User: The target is the BapA/Bap/LapF family prefix-like domain-containing protein from Klebsiella pneumoniae.

Target sequence: MKNINITAKDTGVKYTVDGNLVNLNTQSVVVLHIKREDISSFSRQGNDLVLKINDGSTLTLKDFFVNDANGHHSDLVLQDDDSGALWWLEGAGTSDAHYSLISDI

Starting minibinder: SRELRQLRRALKRMHRDIREAERLEAPRQTLTLLRAIRDATRQAIKKGRVKLGKRAVRAFNRVMRQFREAYRAANQ

Structure prediction before any mutation:
Amino acid sequence: MKNINITAKDTGVKYTVDGNLVNLNTQSVVVLHIKREDISSFSRQGNDLVLKINDGSTLTLKDFFVNDANGHHSDLVLQDDDSGALWWLEGAGTSDAHYSLISDI
Amino acid sequence: SRELRQLRRALKRMHRDIREAERLEAPRQTLTLLRAIRDATRQAIKKGRVKLGKRAVRAFNRVMRQFREAYRAANQ
Repeated sequence: MKNINITAKDTGVKYTVDGNLVNLNTQSVVVLHIKREDISSFSRQGNDLVLKINDGSTLTLKDFFVNDANGHHSDLVLQDDDSGALWWLEGAGTSDAHYSLISDI
Repeated sequence: SRELRQLRRALKRMHRDIREAERLEAPRQTLTLLRAIRDATRQAIKKGRVKLGKRAVRAFNRVMRQFREAYRAANQ
């Protein structure tokens, strides 16, 4: 996957990476430039969030569920580049996972 | 101020550490993150944001430590 935008929550540092395995060195906000309907499934694998994409590929966000000192884990946002809509994944790793539309991150 | 001077010294150490990570062929994602933190530290110094600069230095040192540990484990 290309153009994965990452913001480290503790510093606000922003960087962009490509790949199917992303190591999150600290609790982060991760923005993917894909639509909600492009993802076939999510799963939690230990501390990792695994996305299966409809094209048969996977994306692994390593340490996504590792909490910072304040008990917060990382967050995932899907940016629909056609509409500009931002969809925040709530309840990641749980049966209650769902998206909320947000105006900005 | 003394704290800004300390941050400027930390910035110099970051430049050296990034060159080390480059010599040791650190993963592209690791280098991208180290460089982003260095740039954020430089901006914090420019704006006089001492607390933000200190957080950036700690984040940088954590990433370098994690890389060095992974490097040692891979070369045992």

All structures and binding effects here are computed and would need experimental confirmation.

Is the Leu33→Met + Arg55→Phe + Arg62→Tyr variant worth synthesizing for tighter binding?

Expert: No, it is predicted to bind far worse, with no reliable pose. In the starting binder, our reference, Leu33 rests against target Tyr15 and Asn25, Arg55 hydrogen-bonds to the backbone of target Asp10, and Arg62 forms a salt bridge with that aspartate. Aromatic rings probably cannot replace these polar links.

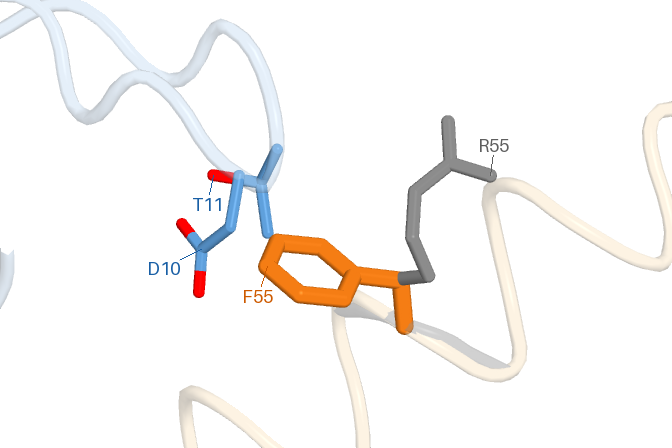
Arg55→Phe overlaid on the reference pose near target Asp10 and Thr11, with the old side chain gray, the new orange and target residues blue. In every panel, a dashed line is a polar contact in that particular model; a bond that most other predictions lack is treated as absent in the text.

User: How does Leu33→Met + Ala40→Val + Arg62→Gln affect recognition?

Expert: Predicted recognition suffers badly, and placement becomes uncertain. Binder Ala40 only grazes target Val13. Neutral glutamine cannot keep Arg62's salt bridge, a plausible cause, though both steps so far also share Met33.

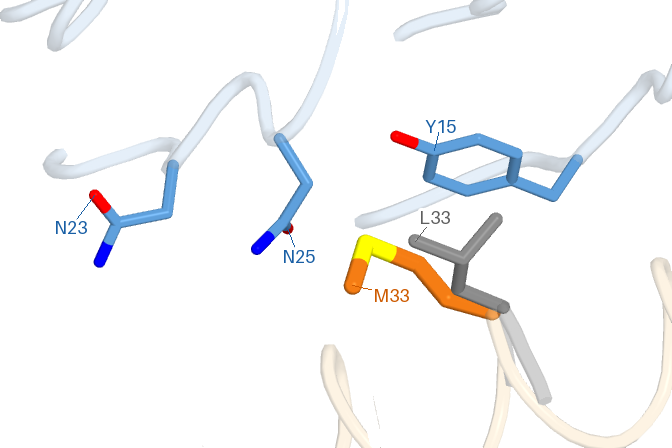
Leu33→Met beside target Tyr15, Asn23 and Asn25.

User: Does Ile37→Pro + Leu52→Ile make the association less stable?

Expert: Yes, much less stable in the prediction, which finds no dependable pose. Binder Ile37 packs against target Val13, while Leu52 just brushes target Thr11. Proline may sacrifice that hydrophobic contact and distort the second helix.

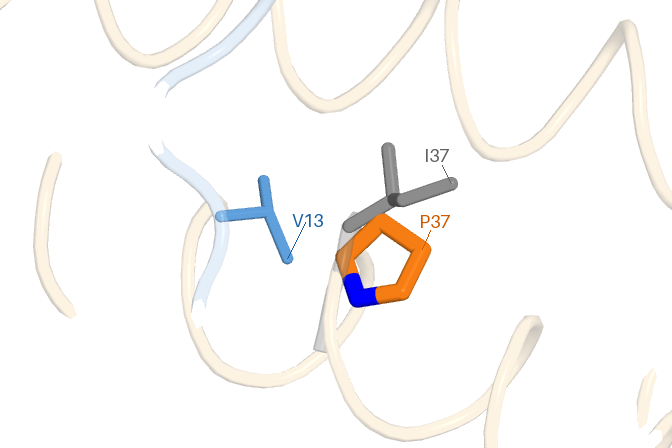
Ile37→Pro beside target Val13.

User: Does Asp17→Leu + Leu33→Pro + Asn61→Asp improve complementarity?

Expert: Yes, predicted binding improves, making this the new reference. Binder Pro33 keeps the contact with target Tyr15 but drops Asn25, and binder Gln66 trades its hydrogen bond to Asn25 for packing. Proline's compact ring may suit the tyrosine's flat face. Binder positions 17 and 61 make no lasting target contact before or after, but could contribute indirectly.

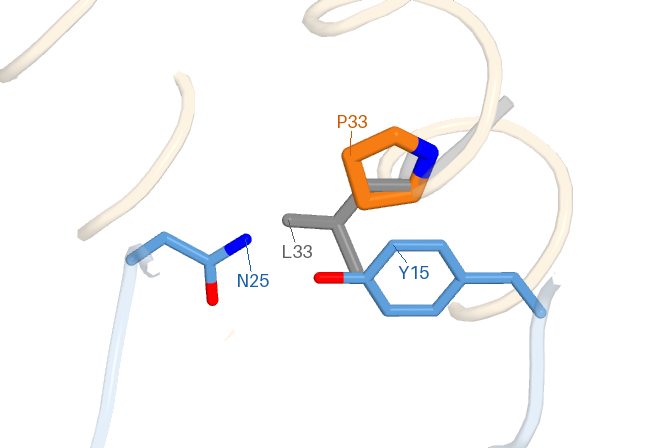
Leu33→Pro beside target Tyr15 and Asn25.

User: Could Gln29→Phe + Ile37→Asp boost binding?

Expert: No, predicted binding drops sharply, leaving no trustworthy pose. Binder Gln29 hydrogen-bonds to the backbone of target Leu21 and Asn23, which phenylalanine's ring cannot do. Aspartate would also put a charge against hydrophobic target Val13.

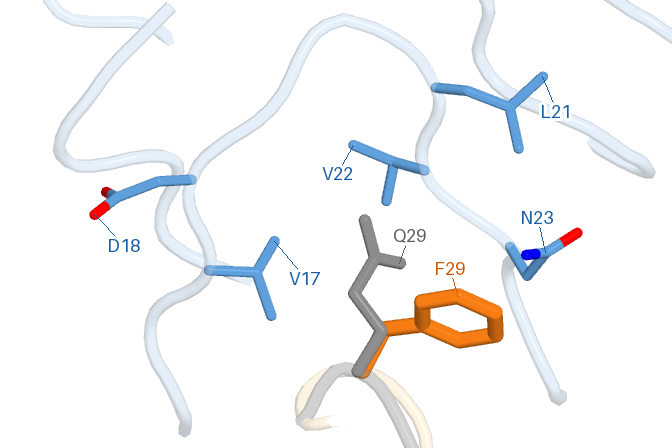
Gln29→Phe overlaid on the reference pose near target Val17, Leu21 and Asn23.

User: Is Ala36→Leu + Arg55→Leu + Arg62→Lys worth making?

Expert: No, expect far weaker binding; the model cannot place it reliably. Binder Ala36 skims target Val13, Lys14 and Tyr15, so leucine may crowd that strand. Both arginines that engage target Asp10 are also gone, and lysine keeps the charge without arginine's broad hydrogen-bonding group.

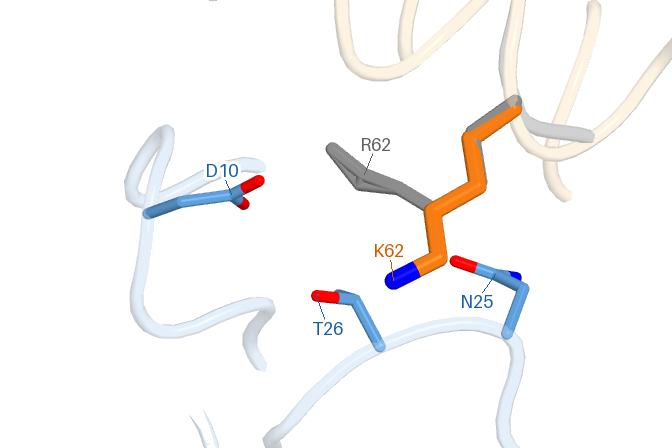
Arg62→Lys overlaid on the reference pose near target Asp10, Asn25 and Thr26.

User: What does Leu52→Gly + Ala56→Asp + Ala59→Leu do to recognition?

Expert: Modelled recognition suffers greatly, with no settled pose. In the reference's third helix, Leu52 packs against target Thr11, Ala56 grazes it, and Ala59 lies by Asp10 and Thr11. Glycine removes packing, aspartate may repel Asp10, and leucine may not fit.

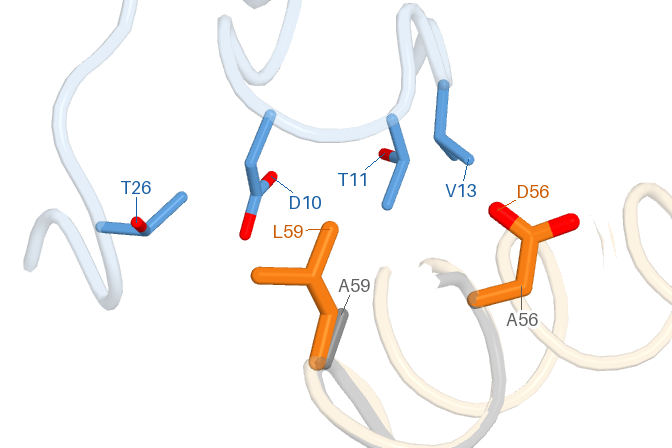
Ala59→Leu + Ala56→Asp overlaid on the reference pose near target Asp10, Thr11 and Val13.

User: Does His15→Tyr + Ala40→Phe destabilize the association?

Expert: No, the computed association becomes more stable, and this is now the reference. Binder Phe40 packs against target Val13, which alanine hardly reached, plausibly burying more hydrophobic surface. Binder position 15 has no steady target contact either way, though its share of the gain is unknown.

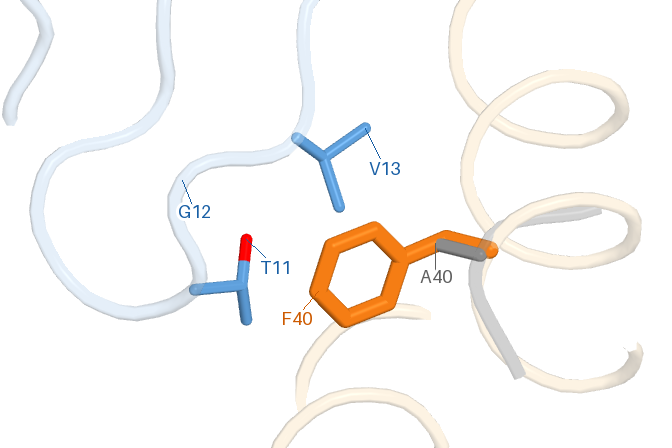
Ala40→Phe beside target Thr11, Gly12 and Val13.

User: Does Leu52→Ile + Ala59→Pro give a better fit?

Expert: No, predicted binding worsens greatly and the pose is unresolved. Both binder residues lightly touch target Thr11, and Ala59 also Asp10. A mid-helix proline could bend the segment carrying Arg55 and Arg62.

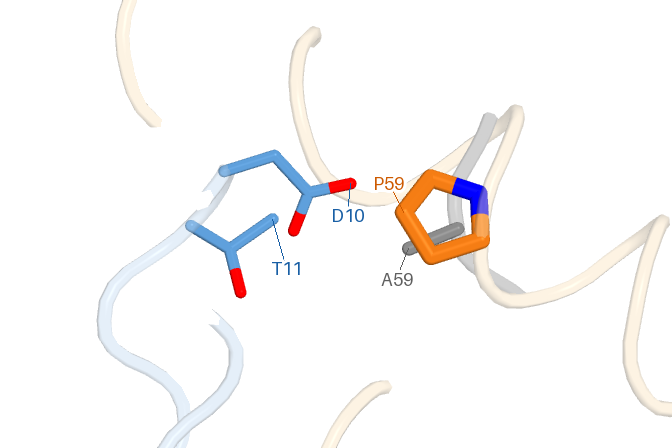
Ala59→Pro beside target Asp10 and Thr11.

User: Could Ile37→Asp + Ala56→Val + Gln66→Arg strengthen binding?

Expert: No, binding is expected to fall steeply, without a convincing pose. Binder Gln66 now packs against target Asn25 and hydrogen-bonds to its backbone, where arginine may be too long. Aspartate again faces target Val13, and valine, replacing a light contact with target Thr11, suits helices less than alanine.

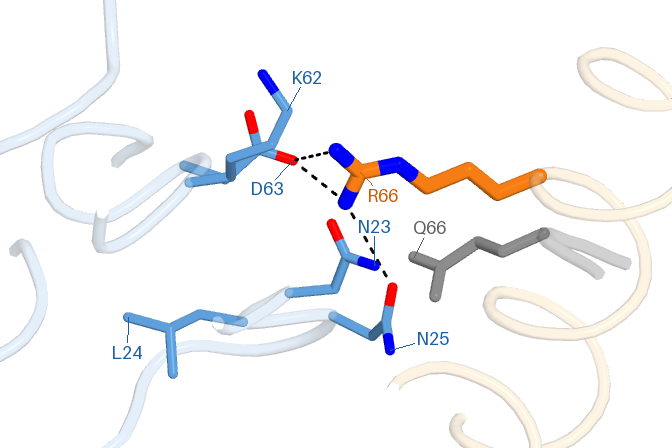
Gln66→Arg near target Asn23, Leu24 and Asn25.

User: Would Gln29→Met + Leu52→His + Arg55→Thr be worth synthesizing?

Expert: No, predicted binding is far poorer, with no clear placement. Methionine might mimic Gln29's packing against target Val17, but not its bonds to the target backbone. Binder Leu52 and Arg55 only skim the target's Asp10–Thr11 loop in this reference, so their contacts explain little.

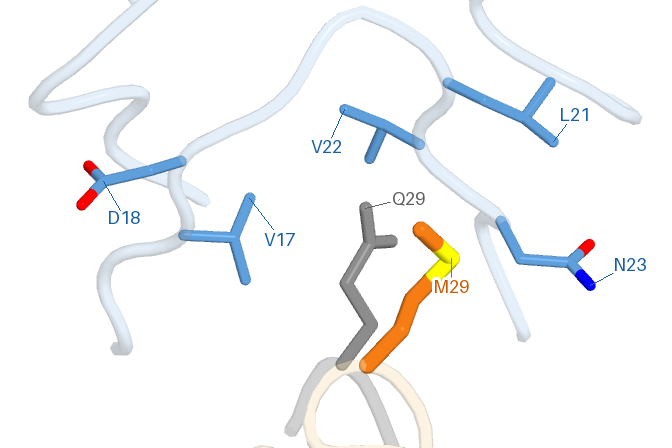
Gln29→Met beside target Val17, Leu21 and Asn23.

User: How does recognition respond to Arg55→Pro + Gln66→Asn?

Expert: It suffers heavily in the prediction. Binder Pro55 grazes target Thr11 but no longer Asp10. The shorter Asn66 hydrogen-bonds to target Asn25, without glutamine's packing or backbone bond. Binder Arg62 gains contact with target Thr26 but loses its bond to Asn25's backbone, and Ile37 leaves target Val13, suggesting the binder shifts.

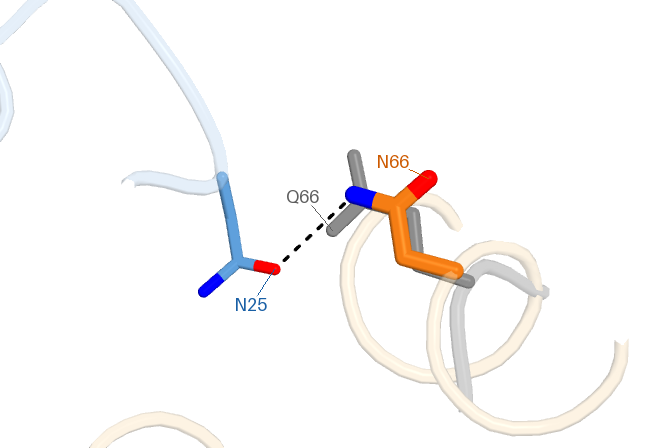
Gln66→Asn beside target Asn25.

User: Does Ala36→Met + Ile37→Lys loosen the association?

Expert: Yes, the modelled association is far less stable, and no pose is convincing. Binder Ala36 sits against target Tyr15, perhaps leaving no room for methionine, while lysine brings a charge to Ile37's hydrophobic contact with target Val13.

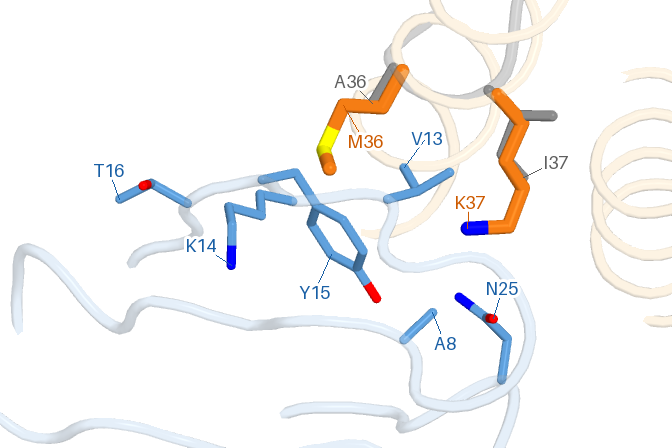
Ala36→Met + Ile37→Lys overlaid on the reference pose near target Val13, Lys14 and Tyr15.

User: Does Gln29→Met + Ala56→Leu + Gln66→Arg improve complementarity?

Expert: No, computed binding is much worse, with placement uncertain. Leucine adds bulk where Ala56 grazes target Thr11, and the binder loses both glutamines that bond to the target backbone at Leu21, Asn23 and Asn25. Any of these replacements could contribute.

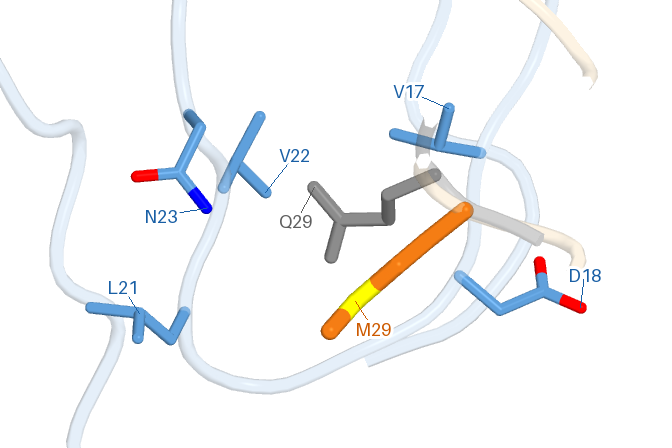
Gln29→Met overlaid on the reference pose near target Val17, Leu21 and Asn23.

User: Could Phe40→Ala + Lys51→Arg + Ala56→Leu boost binding?

Expert: Yes, predicted binding rises, and this becomes the reference. Binder Leu56 packs against target Thr11, Ala40 returns to grazing target Val13, and position 51 still makes no steady contact. Leucine may cover the threonine's methyl group, though no replacement is isolated. Phe40 is evidently dispensable here, and the previous step's loss more likely came from replacing the glutamines.

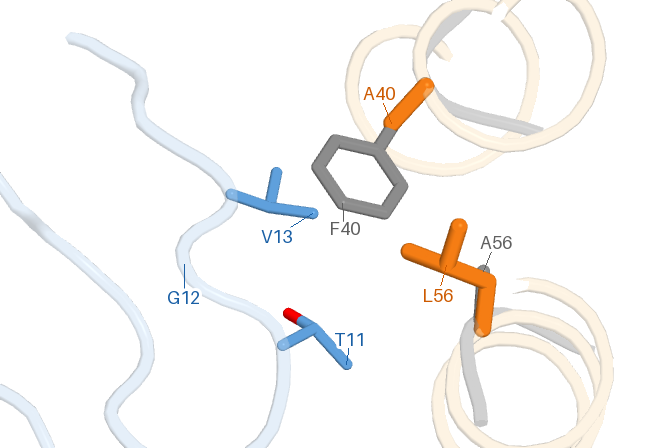
Phe40→Ala + Ala56→Leu beside target Thr11, Gly12 and Val13.

User: Is Ile37→Pro + Arg62→Glu + Val63→Ile worth making?

Expert: No, it is predicted to bind far worse and has no reliable pose. Glutamate turns Arg62's attraction to target Asp10 into likely repulsion. Proline again removes Ile37 from target Val13, and isoleucine enlarges Val63, which already packs against target Asn25.

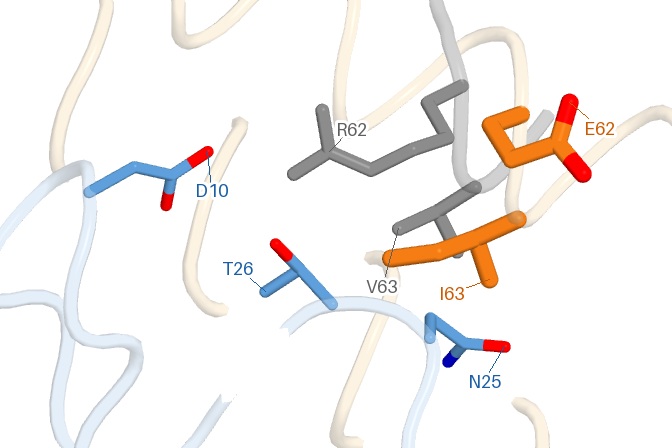
Arg62→Glu + Val63→Ile beside target Asp10, Asn25 and Thr26.

User: What is the effect of Gln29→Arg + Arg55→Lys on recognition?

Expert: Predicted recognition declines steeply. Binder Arg29 only brushes target Leu21, losing glutamine's backbone bonds and its packing against Val17. Lys55 merely grazes target Asp10 and Thr11, where arginine bonded to Asp10's backbone. Binder Thr32 picks up Val17, but Ile37 loses Val13. Hydrogen-bond geometry seems to matter more than simply being polar.

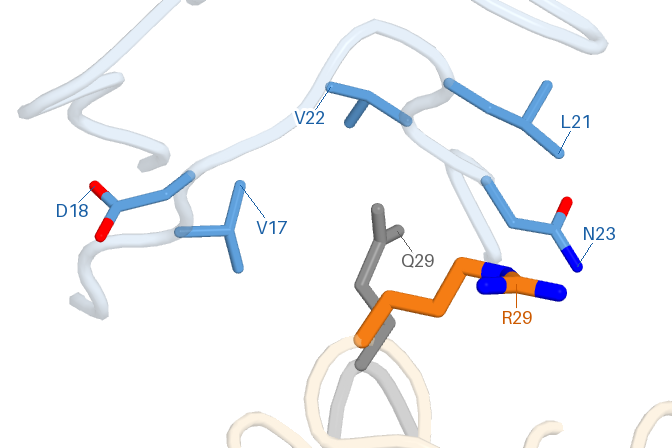
Gln29→Arg beside target Val17, Leu21 and Asn23.

User: Does Leu56→His + Ala59→Asn make the association less stable?

Expert: Yes, far less stable by prediction, with no dependable pose. Histidine replaces Leu56's packing against target Thr11 with a polar ring, and asparagine may crowd Ala59's spot beside target Asp10 and Thr11.

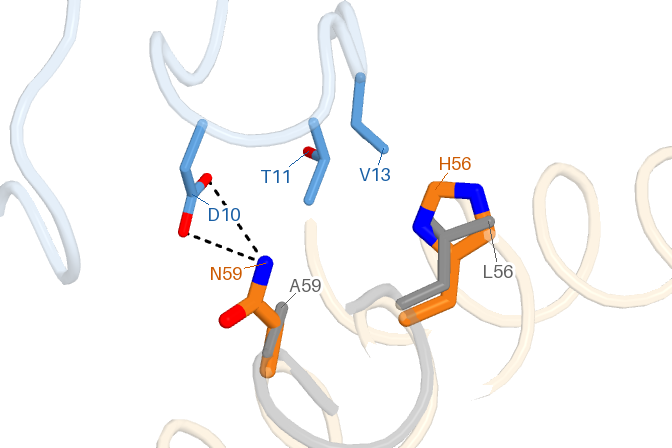
Leu56→His + Ala59→Asn beside target Asp10, Thr11 and Val13.

User: Which design is best overall, and what does this target want?

Expert: The current reference, predicted to bind far better than the start, with a confidently modelled interface. It carries His15→Tyr + Asp17→Leu + Leu33→Pro + Lys51→Arg + Ala56→Leu + Asn61→Asp.

Final sequence: SRELRQLRRALKRMYRLIREAERLEAPRQTLTPLRAIRDATRQAIKKGRVRLGKRLVRAFDRVMRQFREAYRAANQ

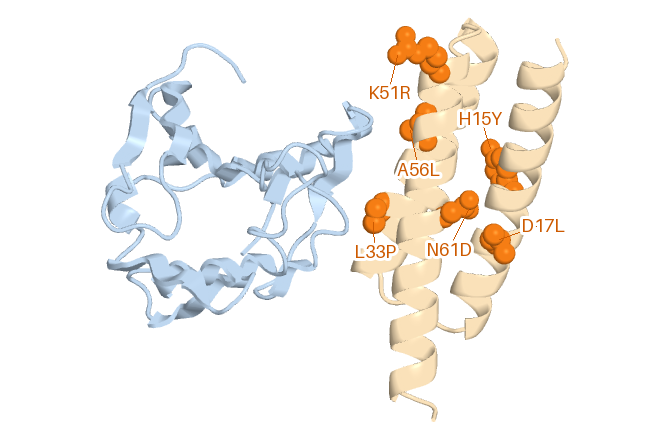
The final complex, with the target pale blue, the binder pale orange and side chains that differ from the start as orange spheres.

The predictions favor a binder whose second helix lies along the target's strands: Gln29 bonding to the Leu21 and Asn23 backbone, compact Thr32 and Pro33 against Tyr15, and hydrophobic Ile37 against Val13. On the third helix, they favor Leu52 and Leu56 against target Thr11, Arg55 and Arg62 engaging Asp10, and Val63 and Gln66 against Asn25.

Because replacements always come in groups, individual preferences remain inferences. The predictions argue against charge or proline at binder position 37, anything but alanine at 36 and 59, proline in the third helix, and replacing Gln29, Arg55, Arg62 or Gln66, even with similar side chains.